The binder covers a pocket lined with aromatic side chains on a peptidylprolyl isomerase from Sar, along with the loops around its rim, which mix hydrophobic and charged residues. All structures and effects described here are predictions, and none comes from a binding measurement.

Target sequence: MFRSFFFLVAALIAAFTHAGTNEEGLKFLAAKEKEEGVVKLPSGLLYKEIRPGVGKTPTISQPTNCHYAGRLIDGTEFDSSYKRGQPLTFAPNQVIKGWTEAMMLMKEGAKWELYIPSELAYGDRGAGALIPGGAALIFDIEMLEVLDSK

Starting minibinder: MTEEEERLAASPFPNPEDDDEEAFERFAALLEARMAGASEEELRRLAREFLEARRRYLRRQAQ

In silico complex, binder last:
Amino acid sequence: MFRSFFFLVAALIAAFTHAGTNEEGLKFLAAKEKEEGVVKLPSGLLYKEIRPGVGKTPTISQPTNCHYAGRLIDGTEFDSSYKRGQPLTFAPNQVIKGWTEAMMLMKEGAKWELYIPSELAYGDRGAGALIPGGAALIFDIEMLEVLDSK
Amino acid sequence: MTEEEERLAASPFPNPEDDDEEAFERFAALLEARMAGASEEELRRLAREFLEARRRYLRRQAQ
């Protein structure tokens, strides 16, 4: 009797030890996927276009000038260029995978909200105590200008 | 590029798969300081140190 239960539990434990976005993150992303305006890409990246752009889309190495903010799914903001009062300039190949993918789809002038599974962010490693392993993240990104590569 | 222009080309949110452990450690320290309620002055200092470390890495990759 208990041996059959042990095999069932062991199989379930093995399945749950697989790396990836944690359960709270998966529930958040599943709910976000159903919201109006949210697009799910084949990678698992979700985004919502807050404001469309009209200019060019950057190549992977082309610098862009962006405002941004990053949050945990509980709303905790861990960074904001808006609060610092100054945007930053960087290329799509210089950031986490979810940002790289989104930036190469955005046009100059666009503002997107991103909902990023951990596999496209900080993975099982996390980042310090604030971003635990498996955390899904929320970002706002506003692409102000696509700059020429020199 | 001037040194100021190179500093403006820094990136936030370092990819954990990059070979840039100094910048990643400083990024994590910044996040932990925010959790701990550090002063605005301390947060600006930690943010500057992170961005400077990230800019050094990115400049090396561009050479």
């Amino acid at each position: 009797m208990f041996r059959s239960f042990f095999f069932l539990v062991a199989a379930l434990i093995a399945a749950f030890t697989h790396a990836g976005t944690n359960e709270e993150g998966l529930k958040f992303l599943a709910a976000k996927e159903k919201e109006e305006g949210v697009v799910k890409l084949p990678s698992g990246l979700l985004y919502k276009e807050i404001r469309p752009g009209v200019g060019k889309t950057p190549t992977i190495s082309q610098p862009t000038n962006c405002h941004y903010a990053g949050r945990l799914i509980d709303g905790t903001e861990f960074d904001s260029s808006y609060k610092r009062g100054q945007p930053l300039t960087f290329a799509p190949n210089q950031v986490i995978k979810g940002w790289t993918e989104a930036m190469m789809l955005m046009k100059e002038g666009a503002k997107w909200e991103l909902y990023i599974p951990s596999e496209l962010a900080y993975g099982d490693r996390g980042a310090g105590a604030l971003i635990p392993g498996g955390a899904a993240l929320i970002f706002d990104i506003e692409m102000l200008e696509v700059l020429d590569s020199k | 590029m001037t040194e100021e222009e190179e500093r403006l080309a820094a990136s936030p949110f370092p990819n954990p798969e990059d070979d840039d452990e100094e910048a990643f450690e400083r990024f994590a320290a910044l996040l932990e300081a925010r959790m701990a309620g550090a002063s605005e002055e301390e947060l600006r200092r930690l943010a500057r140190e992170f961005l400077e470390a990230r800019r050094r890495y990115l400049r090396r990759q561009a050479q």

The binder has three helices. The loop after helix 1 crosses the pocket, placing P12 and F13 against target residues including Y68, F78, F90, W99 and F139. Helix 2 lies along the rim, from target Y122 and R125 to L130, I131 and D79. Each step mutates the baseline, meaning the best design so far, and is compared with it.

Step 1, L31Y+R34Y, gives a much poorer predicted binder. Both positions are in helix 2. In the baseline, L31 sits against target F78, A127, L130 and I131, while R34 forms a salt bridge with target D79 and a hydrogen bond to the F78 backbone. The variant cannot be placed reliably on the target. Added bulk at 31 or the lost charge at 34 could be responsible, and this step cannot separate them.

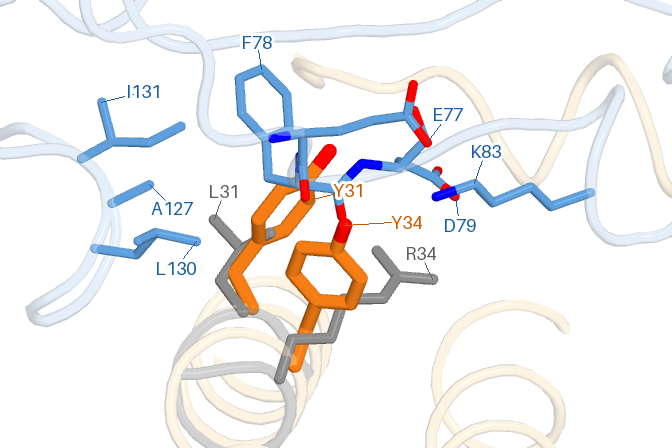
L31Y+R34Y is laid onto the earlier pose near target F78, D79, L130 and I131, with old side chains gray, new ones orange and target residues blue. In every panel, a dashed line is a polar contact in that particular model; the text goes by what most predictions agree on, which may be fewer bonds.

Step 2 is A10G+P14F, and the predicted effect is strongly negative. A10 in helix 1 hydrogen-bonds to target T89, and P14 in the loop to target Y122, both through the binder's backbone. The variant has no dependable pose. Glycine and phenylalanine are each more flexible than the residue they replace, so either may loosen the backbone that presents these bonds.

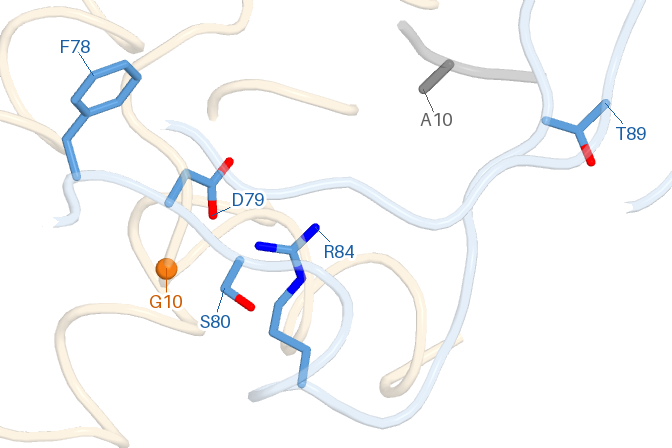
A10G is shown on the earlier design's pose, with target D79, R84 and T89.

In step 3, E32P makes a better predicted binder and becomes the baseline. E32 in helix 2 only grazes target G128 and A129, whereas proline rests on target L130. Binder P12 also reaches target W99, F13 reaches target Y122, and E25 pairs with target R125. Meanwhile, binder F27 and L31 leave target A127, and L31 leaves target F78. Proline usually strains a helix, so the benefit may come from this adjusted seating more than from the side chain itself.

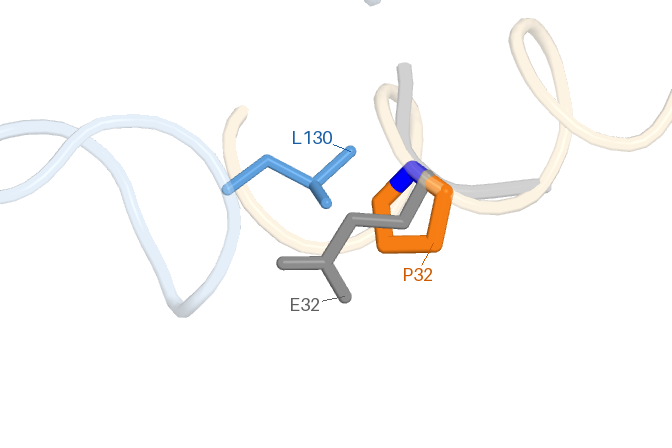
E32P is shown beside target L130, with the old binder laid onto the new pose.

The predicted effect of step 4, F13N, is strongly negative. F13 reaches from the loop into the pocket, touching target Y68, F78, D79, W99, Y122 and F139, and its backbone hydrogen-bonds to that of target I96. With asparagine, no reliable complex emerges. A small polar amide is probably a poor substitute for a ring in this largely nonpolar cavity.

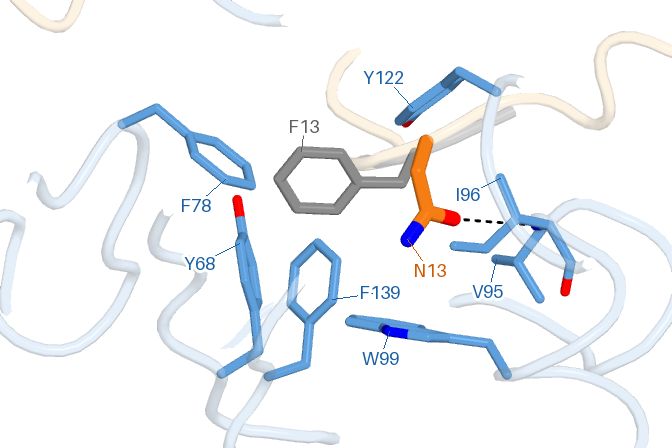
F13N is shown among target Y68, F78, W99 and F139.

Step 5, L31A, yields a much poorer predicted binder. In this baseline, L31 on helix 2 leans on target I131, and the alanine variant has no well-defined pose. That modest contact seems to understate the leucine's role. It may fill space between the helix and the rim that a methyl group cannot.

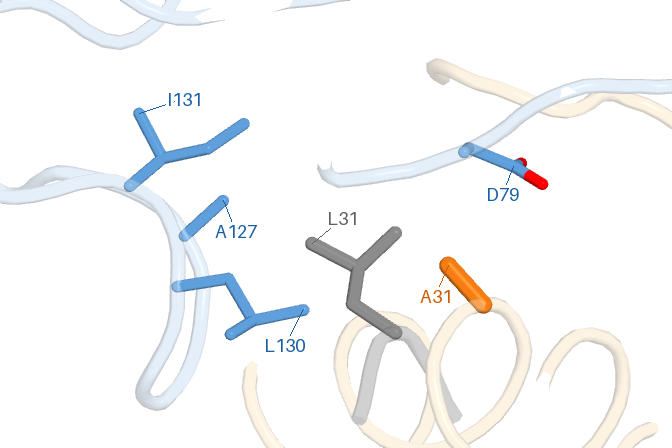
L31A is shown near target D79, A127, L130 and I131.

For L8P, in step 6, the predicted effect is negative. L8 in helix 1 lies against target Q94, but proline keeps no consistent contact with the target. The binder shifts and loses several gains of step 3: P12 with target W99, F13 with target Y122 and E25 with target R125. New contacts with target F90, V95 and A127 do not appear to compensate. Proline lacks a backbone NH and may distort the helix leading into the loop.

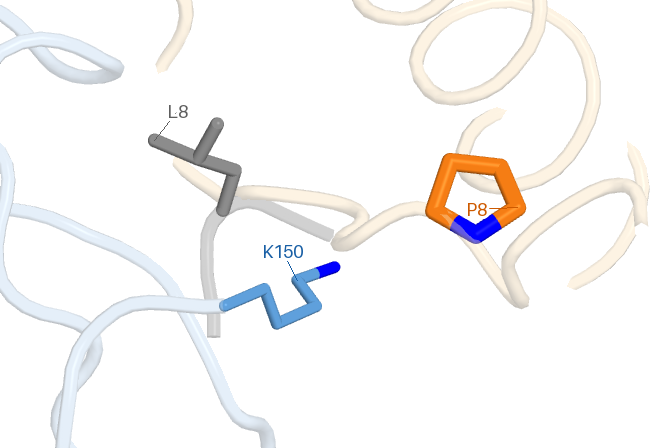
L8P is shown with target K150, the old binder being laid onto the new pose.

Step 7 introduces M35E, and the result is a poorer predicted binder. Glutamate at this helix 2 position touches target F78 and L130 just as methionine does, and binder R7 and L31 even gain contacts, so lost packing does not explain the result. More likely, a carboxylate is costly against these hydrophobic side chains, particularly with the target's acidic E77 and D79 nearby.

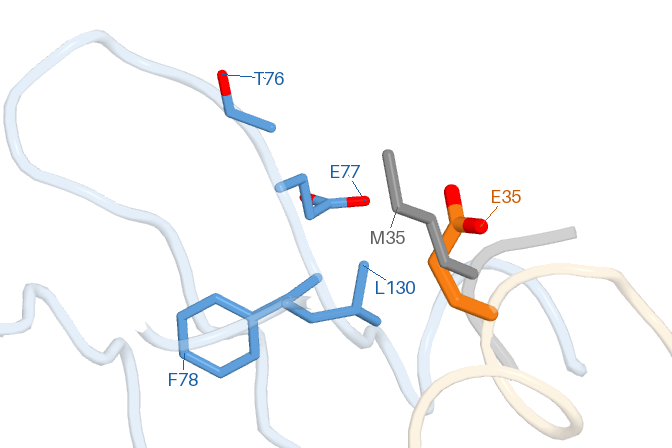
M35E is shown beside target E77, F78 and L130.

With F13V, step 8 has a strongly negative predicted effect. The phenylalanine's contacts across the pocket give way to a complex with no trustworthy pose. Valine is nonpolar, so hydrophobicity alone seems insufficient here. Its short, branched side chain presumably cannot span the aromatic walls.

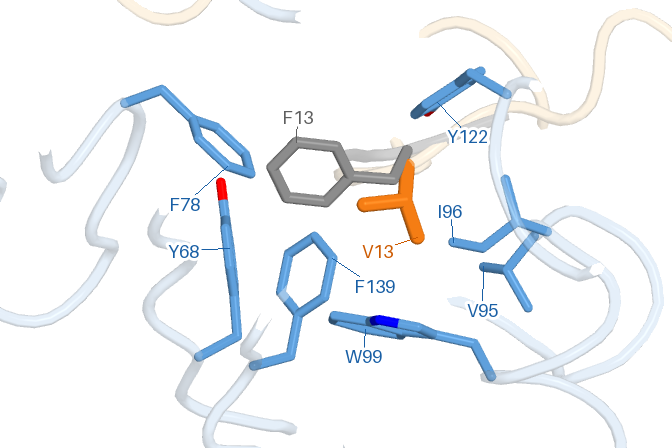
F13V is shown among target Y68, F78, W99 and F139.

Step 9, F24L, produces a better predicted binder and is carried forward. Near the start of helix 2, leucine covers the same target residues as phenylalanine: Y122, R125 and A127. The backbones of binder P16 and D19 gain hydrogen bonds to target R125, whose salt bridge with binder E25 is lost, and binder F27 returns to target A127. The ring is apparently unnecessary, and a smaller side chain may let the arginine settle against the binder's loop.

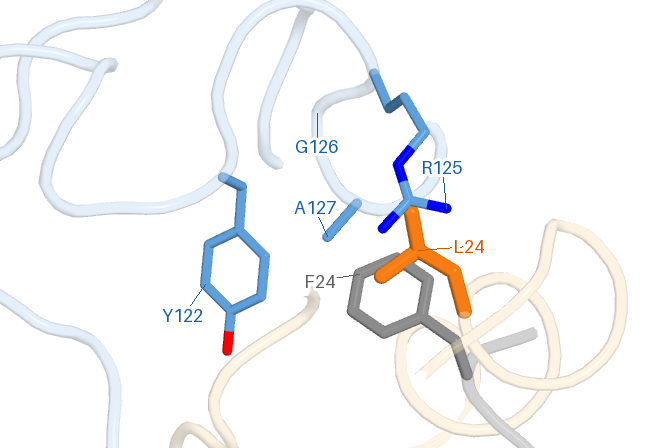
F24L is shown against target Y122, R125 and A127.

The predicted effect of D19M in step 10 is positive, so it too joins the baseline. This loop residue hydrogen-bonds to target R125 through its backbone both before and after the mutation, and the contacts leave the improvement unexplained. Removing a charge from the binder's very acidic stretch between E17 and E22 might ease internal repulsion.

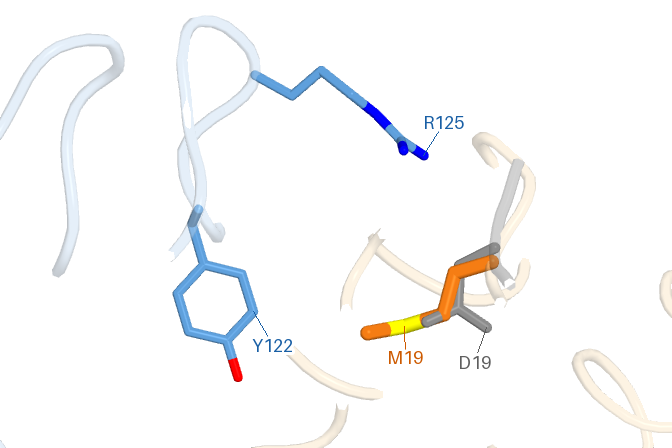
D19M is shown near target Y122 and R125.

Step 11 applies L31Y alone and gives a much poorer predicted binder. Leucine contacts target I131, whereas tyrosine lies against target F78 and D79. Neighboring contacts disappear too: binder P32 with target L130, M35 with target F78, and the D20 backbone with target R125. The larger ring probably does not fit the leucine's space and disturbs helix 2. This mutation could be enough to account for step 1, which leaves the effect of R34Y unknown.

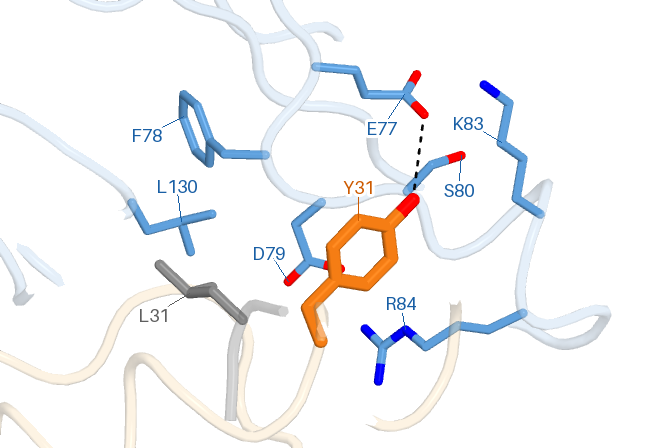
L31Y is shown with target F78, D79, R84 and L130.

For step 12, L24N+L31I, the predicted effect is about neutral, and the baseline stays. Asparagine gives up the leucine's packing on target Y122 and A127, but still touches target R125 and adds a hydrogen bond to the target's G126 backbone. Isoleucine at 31 meets target F78 and L130 in place of I131. Binder P16 and D20 lose their bonds to target R125, while the F13 backbone gains one to target Y122. Both mutations may be tolerated, or one may offset the other.

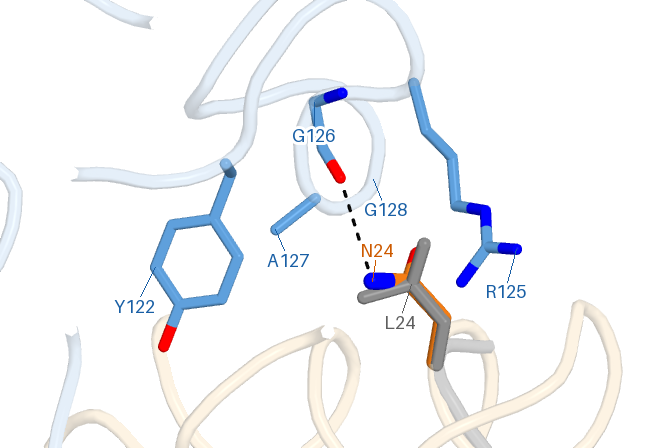
L24N is shown beside target Y122, R125, G126 and A127.

Step 13 combines F13G+N15G, with a strongly negative predicted effect. G13 merely brushes target Q94, V95 and Y122, without the ring's packing or the backbone bond to target I96. Loop residue 15 has only marginal contacts in either form. Binder S11, P14 and R34 lose their polar links to target Q94, Y122 and D79, respectively, although helix 1 picks up new contacts. The vacated pocket is the likeliest cause, but two glycines may also make the loop too flexible.

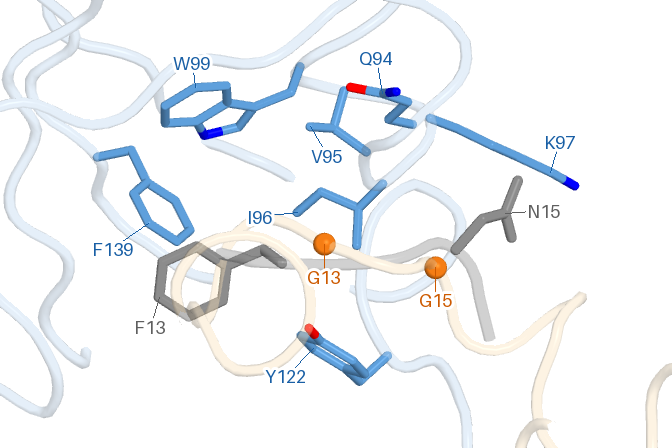
F13G+N15G is shown with target V95, I96, W99, Y122 and F139.

F13I, in step 14, makes a much poorer predicted binder. Isoleucine keeps the backbone bond to target I96 and touches target V95, I96, W99, Y122 and F139, but it no longer reaches target Y68, F78 or D79. A correctly placed backbone and a partly filled pocket thus seem inadequate. The broad, flat ring appears necessary to engage that other wall.

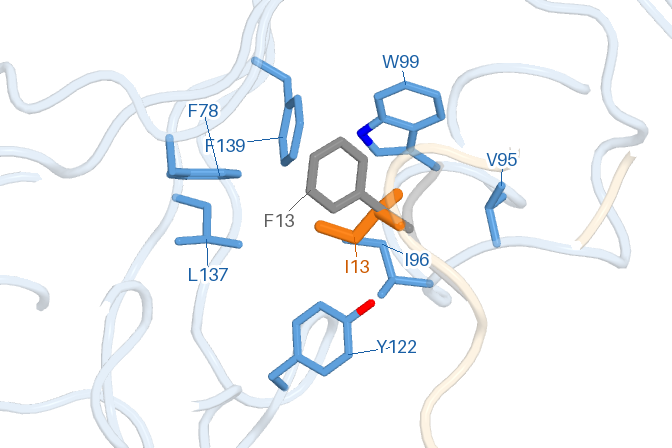
F13I is shown among target F78, V95, I96, W99 and F139.

Step 15, E17D+P32E, gives a better predicted binder and becomes the baseline. In the loop, the shorter aspartate preserves the salt bridge with target K97. Position 32 returns to its original glutamate, which now touches target L130 as proline did, so that contact does not require proline. Binder L31 gains target D79, and L24 loses target Y122. A more regular helix 2 or a less mobile salt bridge could help, but neither mutation can be credited alone.

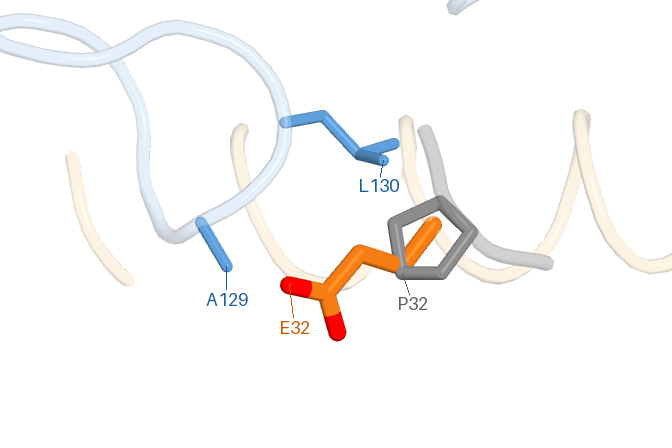
P32E is shown next to target A129 and L130.

The predicted effect of F13L+N15Y in step 16 is strongly negative. Leucine contacts target F78, Y122 and I131 but loses target Y68, D79, W99 and F139, along with the backbone bond to target I96. Y15, replacing an asparagine with little contact, hydrogen-bonds to target Y122 through its backbone. The binder shifts, with S11 trading target Q94 for Y68 and D79. Weaker anchoring by leucine would fit the other mutations at 13, though the bulky tyrosine may also displace the loop.

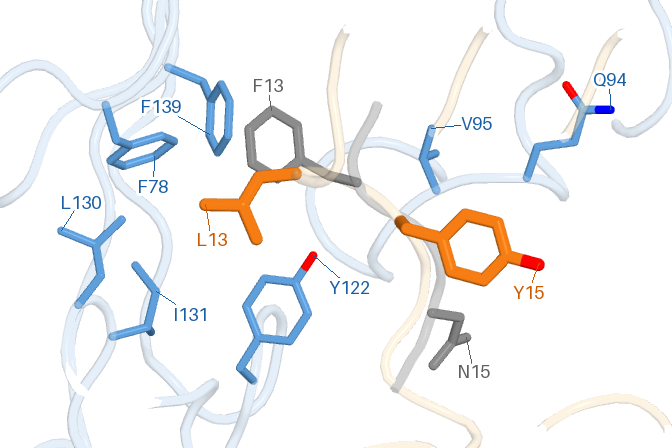
F13L+N15Y is shown with target F78, Y122, I131 and F139.

The best design overall is the one from step 15, which differs from the start by E17D+D19M+F24L. It is a much better predicted binder than the starting design, and its interface is modelled with confidence.

Final sequence: MTEEEERLAASPFPNPDDMDEEALERFAALLEARMAGASEEELRRLAREFLEARRRYLRRQAQ

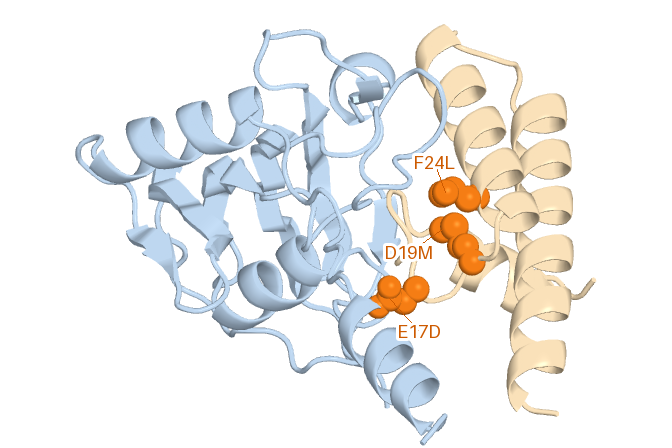
The whole final complex is shown with the target pale blue, the binder pale orange and the side chains that differ from the start as orange spheres.

For this target, the predictions favor above all a phenylalanine at binder position 13, filling the aromatic pocket with its backbone bonded to target I96. Every variant with a polar, aliphatic or glycine replacement fares much worse. Beside it, binder P12 adds nonpolar packing, and S11 and P14 hydrogen-bond to target Q94 and Y122.

Along helix 2, the predictions favor a medium-sized aliphatic residue at 31: leucine, or possibly isoleucine, but neither alanine nor tyrosine. They prefer methionine to glutamate at 35, against target F78 and L130, and leucine to phenylalanine at 24. Methionine is preferred to aspartate at 19, in a loop whose backbone bonds to target R125. The best design also keeps an acid at 17 for target K97 and an arginine at 34 for target D79, although the need for those charges is not tested in isolation. Proline at 8 and the A10G+P14F pair, which alter the backbone on either side of F13, are predicted to weaken binding and are best avoided.